The starting design is a 63-residue minibinder that lays its helix against the outer membrane lipoprotein Blc from Acetobacteraceae. Every structure here, and every gain, loss or tie, is computed rather than measured.

Target sequence: MKLARRTLLAATPALLAGCTLDTSSYPYKPLQHASVDLGRFMGKWYINGHIPYFAEKNYVGSYAVYTERGDGAIDDQYNAYPKSFDAKLFQFTSIDQVEPGTDNAIWRVTALSGSIGVPYVIMHIEPDYSAFMAGFPNRSLGWIFAREKRMNPAVYQAMLERFYHQGYDARQFRRVAQYPSDIGKPGFETVT

Starting binder: MIRRYQIASFRVEWDEDAMILTLVTAEGRVYRVPADQGEIDTDDEEVRNVAFAAWLQILADSN

Predicted complex (target, then binder):
């Protein structure tokens, strides 16, 4: 058999509409993605869990604020308190471009002019828009968001199971502290 | 594999095999961060912003 999925699949019908896909970064099996009503999705989302990494390590009270721009892109504001709820709020804003043809569920997140951006995949959202989960195609990072600082534990667990069924190592997830009393509890990221 | 970036006035190096991020400020200060265990522990907002931007670019290149 000739191979090569990579040689053939990535390129074949794309001959014609190749640039339509803007999925040139797809060396990975696609994540399942939701269908997203952007208007309902906008606003504040508290991070209830994530796979910790250096840029968000030891941050507490983390939340995102998404706002539609007039040009069809999304202002994506990350907010967090480094190490203590008493710290100065750290904020970082990126501009996200919604990929056409993805049911509004794949956004290119960029911080640098001219960058292609990372494909942020909204993998599942609850029917009432109370919580969602997102990740990247290489499955290196993921987040569980909720409208409230506390989310239903059964919903959180179900989202971990969804990550697992999508090829994540769900054991890497840690809860993010949203109240000072969360720090030190089982399942929460250690804050040092 | 080593990837190098220029972000604002910082030189940035990502050692993918070691998972180490190195940021060098315009003044020559060096922040060296093991991505799996380290953090950017600084009160300098510019350094935090550069680190976050570097990470987004690393993710973009990895996906």

Along the binder's helix, F52 rests against target Y78, F90 and F92, while W55 meets the target loop around Y53 and F54. The helix ends near target V118, F136 and N138. All mutations are in the binder, and each candidate is made from and compared with the reference, the best design so far.

Problem: What does A to M at position 60, late in the helix, do?

Solution: Predicted affinity rises, and this candidate becomes the reference. Alanine touched target G117 and V118; methionine reaches V118, P119 and F136 through N138, with a backbone hydrogen bond to N138. The flexible side chain may suit this largely nonpolar patch, though the pose also shifts, bringing binder I7 and A8 to target I116 and S115.

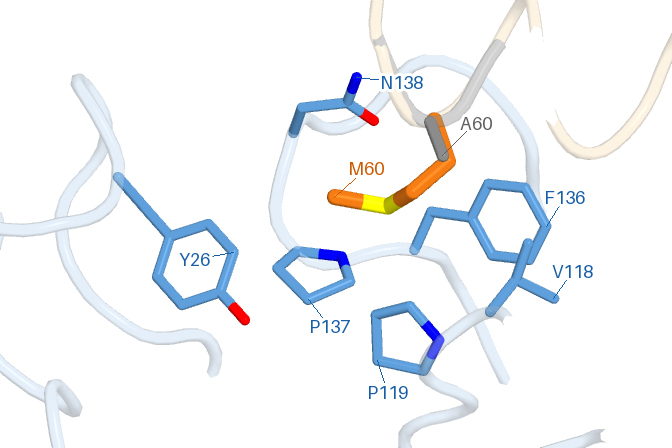
A to M at position 60, old binder overlaid on the new pose, with the old side chain gray, the new orange, and target residues including V118, F136 and N138 blue. Throughout, dashed lines are the polar contacts of just the one model drawn; the text follows the consensus of the predictions, so the two can differ.

Problem: How does D to E at loop position 36 fare with M to A at position 60?

Solution: The pair is predicted to bind far worse. Position 36 still only grazes the target, alanine gives up methionine's broad contact, and the binder moves. Lost packing is a plausible cause, but neither mutation is isolated.

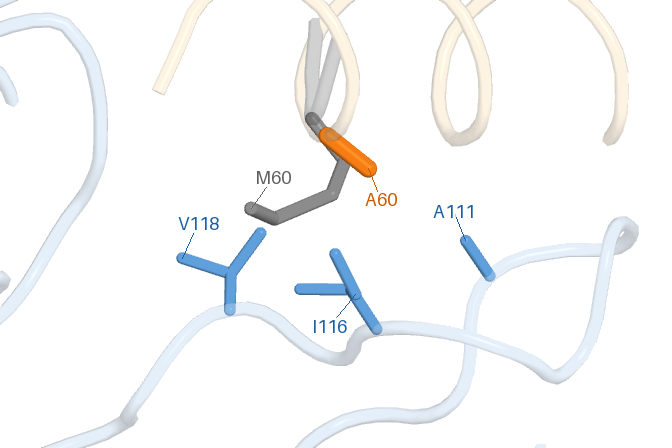
M to A at position 60 near target I116 and V118, old binder overlaid on the new pose.

Problem: What follows from E to P at position 45 and N to R at position 49, both helical?

Solution: Predicted affinity falls sharply. The salt bridge from E45 to target K88 disappears and the pose shifts, although R49 touches target F90 as well as F92. Proline may also disturb the helix.

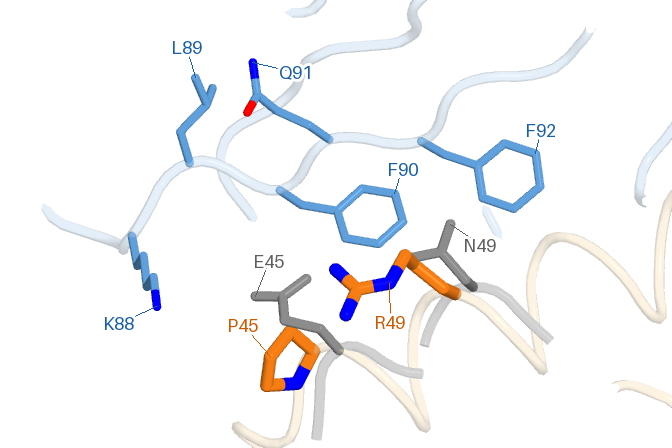
E to P at position 45 and N to R at position 49, with target K88, F90 and F92.

Problem: What about G to V at loop position 38 with M to T at position 60?

Solution: This is computed to be strongly unfavorable, and the binder cannot be placed reliably. G38 lay at the edge of target F54 and K57. Valine may restrict that loop, and threonine may sacrifice methionine's packing.

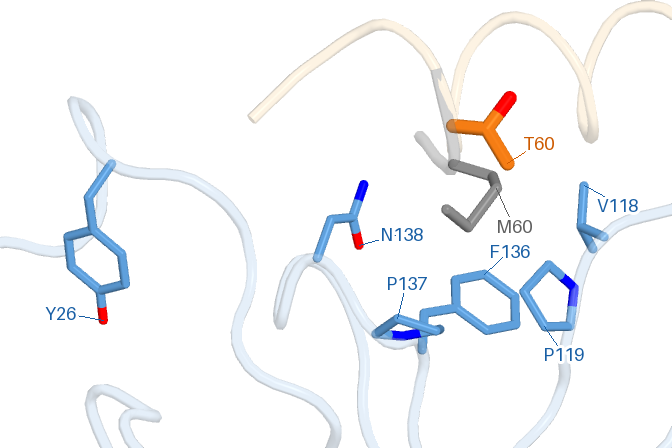
M to T at position 60, with target V118, P119 and F136.

Problem: How does the helix take F to W at position 52?

Solution: The mutation is predicted to impair binding severely. Phenylalanine sat among target A55, E56, Y59, Y78, F90 and F92; with tryptophan, no dependable pose emerges. The larger ring probably overfills this aromatic pocket.

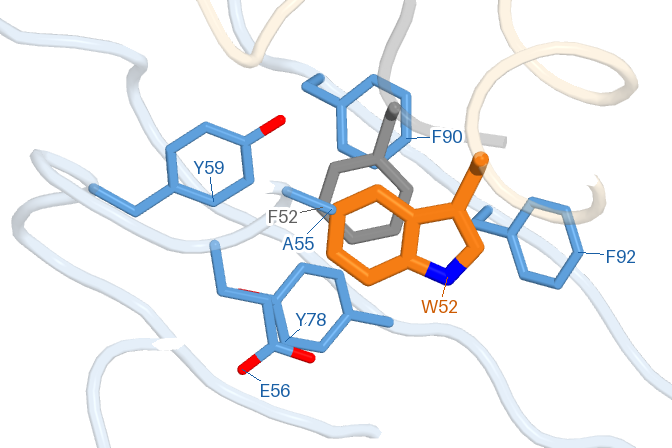
F to W at position 52, with target Y78, F90 and F92.

Problem: What happens with N to L at position 49 and M to A at position 60?

Solution: Predicted affinity falls steeply. L49 adds target F90 to its contact with F92, but A60 only skims target I116 and V118 in a shifted pose. The added packing apparently cannot offset the losses.

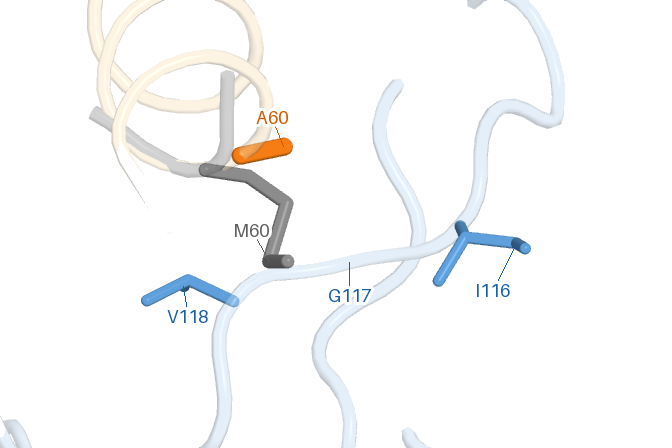
M to A at position 60 near target I116, G117 and V118, old binder overlaid on the new pose.

Problem: What comes of D to E at position 36 with L to A at helix position 59?

Solution: The candidate is predicted to bind better, and both mutations carry forward. E36 gains a backbone hydrogen bond to target K57. A59 keeps leucine's contacts with target Y53 and L141 and its backbone bonds to N138 and S140, suggesting that bulk is unnecessary here. Either mutation could supply the gain.

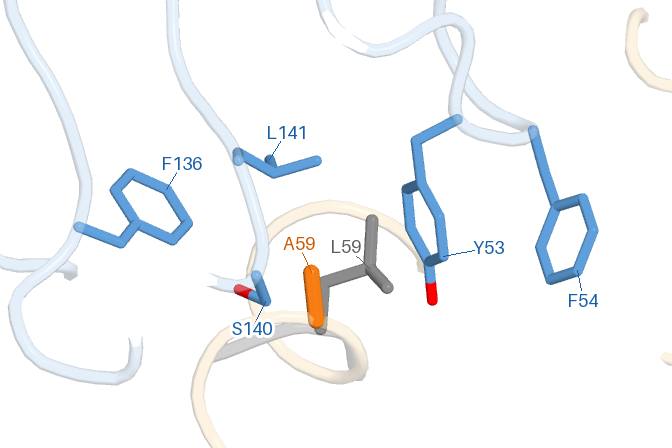
L to A at position 59, with target Y53, S140 and L141.

Problem: How does A to N at helix position 51 combine with M to A at position 60?

Solution: The combination is computed to be favorable and becomes the reference. Position 51 makes no lasting contact either way. A60 reaches less of the target but keeps V118, F136 and the backbone bond to N138, while binder Q57 gains packing against target I116 and binder S62 a hydrogen bond to N138. Perhaps, with position 59 now small, the helix can settle without methionine; N51 could also contribute indirectly.

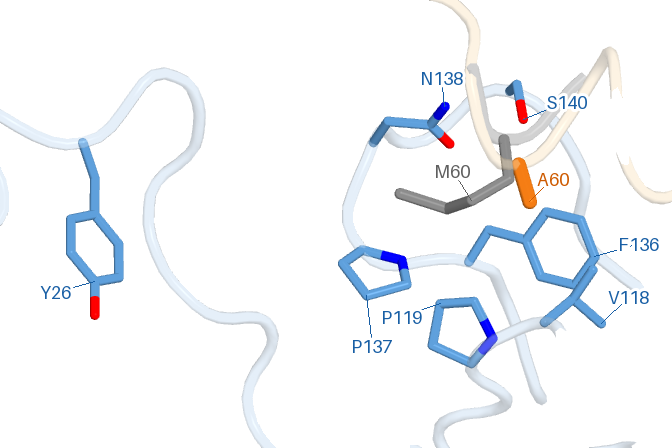
M to A at position 60, with target V118, F136 and N138.

Problem: What do A to L at position 35 and E to M at position 39 do in the loop?

Solution: They are predicted to impair binding greatly, leaving no trustworthy pose. A35 touched target F54, and E39 hydrogen-bonded to target Y59. Leucine may crowd the first site, and methionine cannot replace a carboxylate at the second.

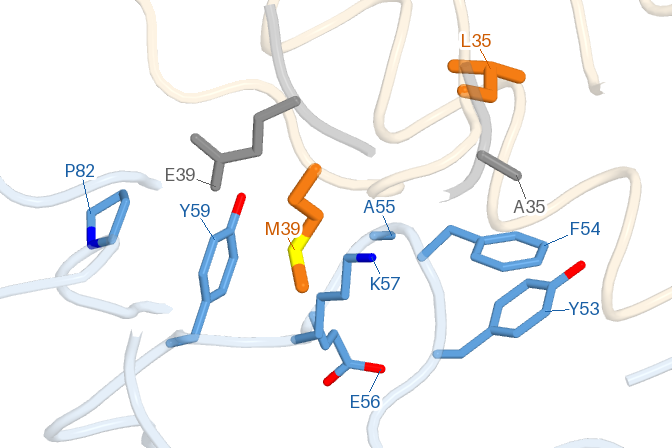
A to L at position 35 and E to M at position 39, overlaid on the earlier pose, with target F54 and Y59.

Problem: What about E to W at position 39 with N to E at terminal position 63?

Solution: Predicted affinity is about the same, so the reference stays. W39 trades the hydrogen bond to target Y59 for one to the K57 backbone and spreads onto P82 and K83. E63 gains a backbone bond to target Y28. Losses elsewhere, including the salt bridge to target K88, may cancel these gains.

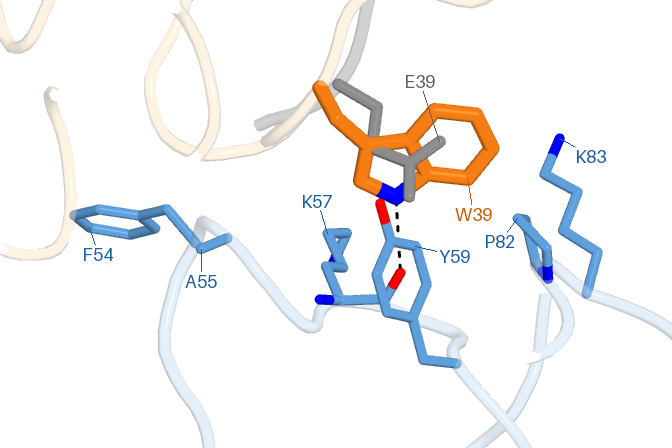
E to W at position 39, with target K57, Y59, P82 and K83.

Problem: How does N to Q at position 63 compare?

Solution: It is computed to be roughly neutral and is not kept. Asparagine only brushed target Y28, and glutamine finds no stable partner, so little seems at stake.

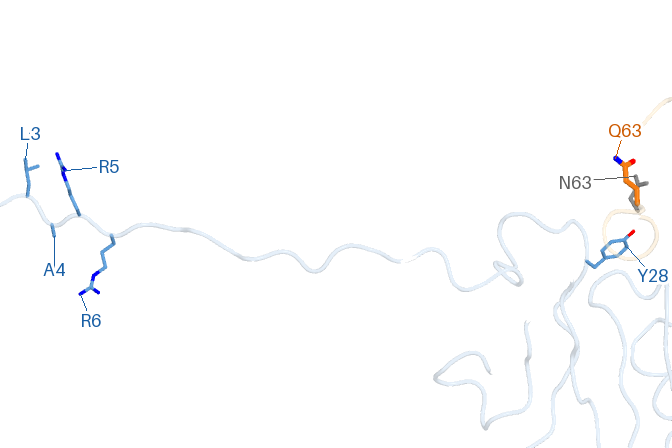
N to Q at position 63, with target R5, R6 and Y28.

Problem: What results from G to L at position 38 and W to K at helix position 55?

Solution: This candidate is predicted to bind much worse. L38 gains packing against target F54 and K57, but K55 loses target Y53 while keeping F54 and A55. A charged chain probably replaces tryptophan poorly beside these rings, though losing the loop's glycine may also matter.

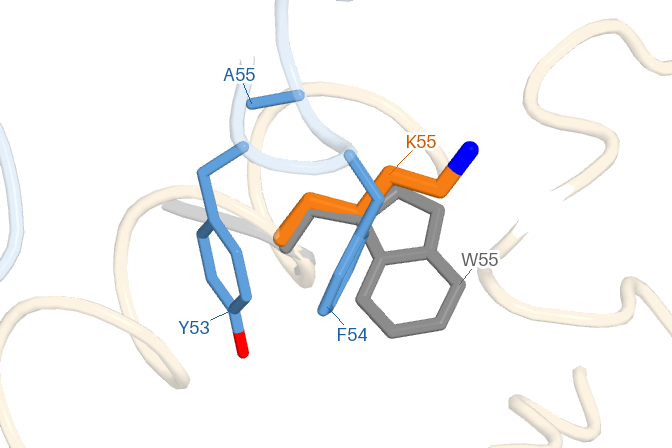
W to K at position 55, with target Y53, F54 and A55.

Problem: How do A to L at loop position 8 and N to K at position 49 fare?

Solution: Together they are computed to be highly unfavorable. Position 8 loses its backbone hydrogen bond to target S115, and the pose shifts. K49 adds target F90, as arginine and leucine did, again in a pair that does worse.

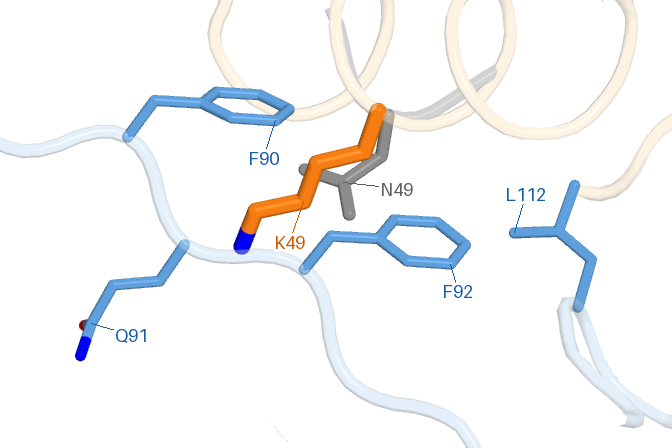
N to K at position 49, with target F90 and F92.

Problem: What does I to W at helix position 58 do?

Solution: Predicted affinity falls a long way. Isoleucine scarcely met target Y53 and tryptophan holds no contact, so local contacts do not explain it. The binder repositions, losing interactions with target I116, S115 and K57, which suggests an indirect effect of bulk.

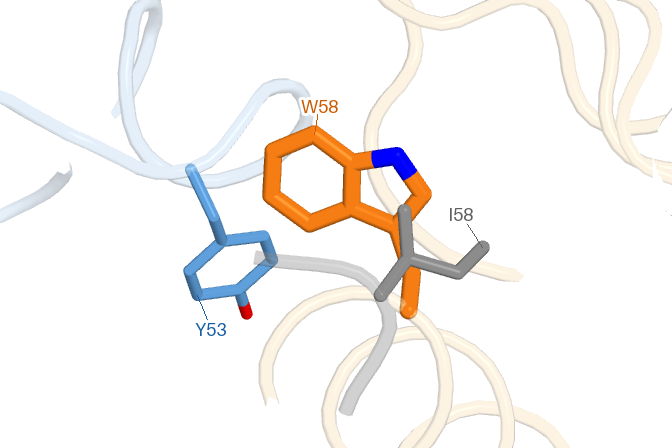
I to W at position 58, with target Y53.

Problem: What happens with E to R at position 45 and I to S at position 58?

Solution: The pair is predicted to bind far worse, with no reliable placement. Arginine replaces the acidic partner of target K88 with a like charge, probably causing repulsion. Serine, at a position with little target contact, may weaken the helix.

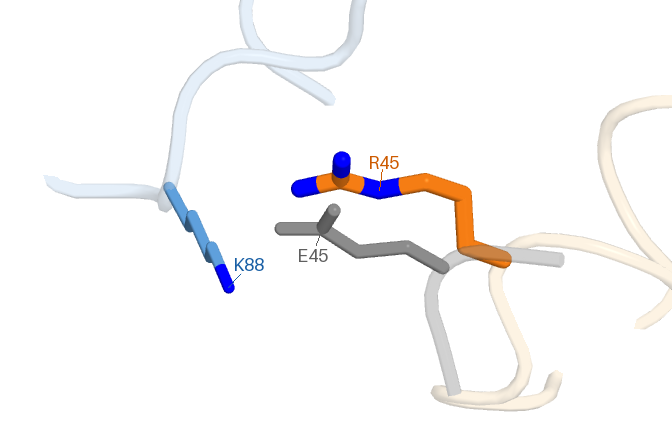
E to R at position 45, with target K88.

Problem: What about Q to V at loop position 37 with A to V at helix position 53?

Solution: These mutations are predicted to impair binding heavily. Position 37 loses a faint contact with target K57, while V53 adds target L112 to F92 and I116. The salt bridge to target K88 disappears, perhaps because branched valine sits awkwardly in the helix.

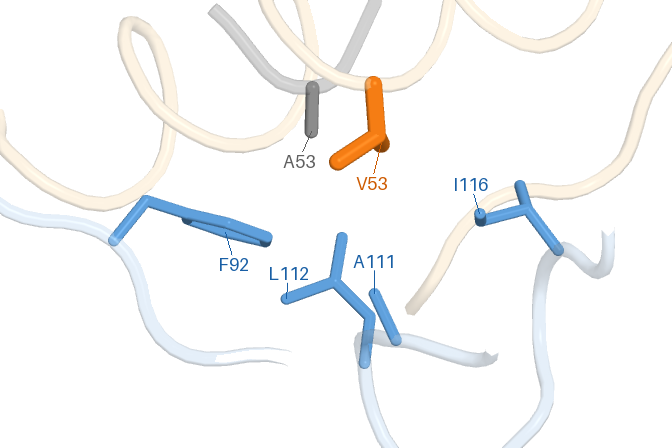
A to V at position 53, with target F92, L112 and I116.

Problem: How does the helix take A to W at position 59 and D to T at position 61?

Solution: Predicted affinity falls. W59 adds packing against target F54 and S140, and position 61 stays marginal, but binder S62 loses a hydrogen bond to target N138. Either mutation may unsettle the helix end.

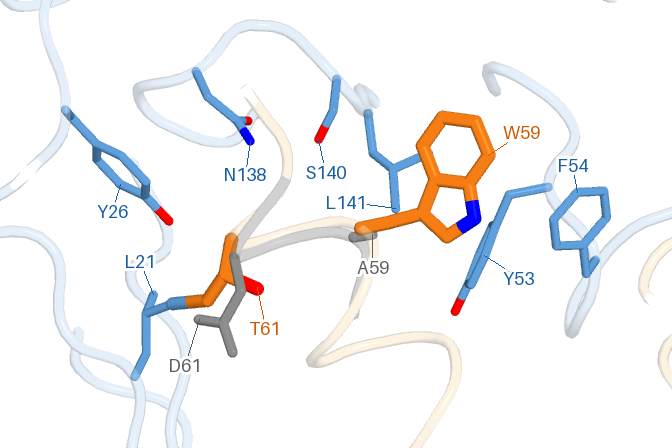
A to W at position 59 and D to T at position 61, with target Y53, F54 and N138.

Problem: What does I to M at position 7, in the first strand, do?

Solution: Predicted binding is essentially unchanged, and the reference stays. Both nonpolar side chains lie against target I116, which seems to accept either shape.

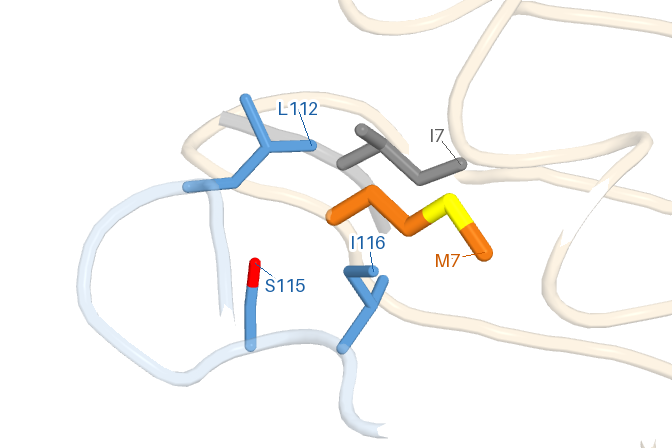
I to M at position 7, with target L112, S115 and I116.

The best design overall carries D to E at position 36, A to N at position 51 and L to A at position 59, with position 60 back at alanine. It is predicted to bind far better than the start, through a confidently modelled interface.

Final binder: MIRRYQIASFRVEWDEDAMILTLVTAEGRVYRVPAEQGEIDTDDEEVRNVNFAAWLQIAADSN

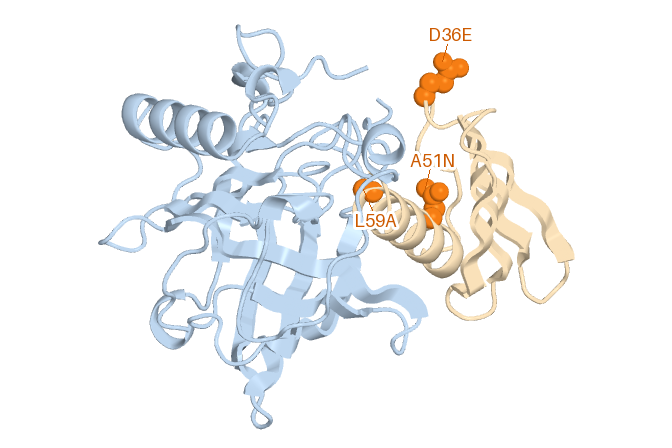
The final complex, target pale blue and binder pale orange, with side chains that differ from the start as orange spheres.

The predictions favor a helix with two aromatic anchors: phenylalanine at position 52, against target Y78, F90 and F92, and tryptophan at position 55, against target Y53 and F54. They favor alanines nearby at 53 and 59. Position 60, facing target V118 and F136, depends on context: methionine does better in the starting helix, but alanine serves alongside N51 and A59.

Around this core, the favored design has glutamate at 45 for target K88, small loop residues at 8, 35 and 38, a nonpolar residue at 7, and backbone hydrogen bonds to target K57, S115, N138 and S140. The clearest things to avoid are tryptophan at 52 or 58. Evidence from paired mutations also argues against lysine at 55, proline or arginine at 45, and leucine or long basic residues at 49. Added contact often fails to raise predicted affinity when existing interactions are lost along with it.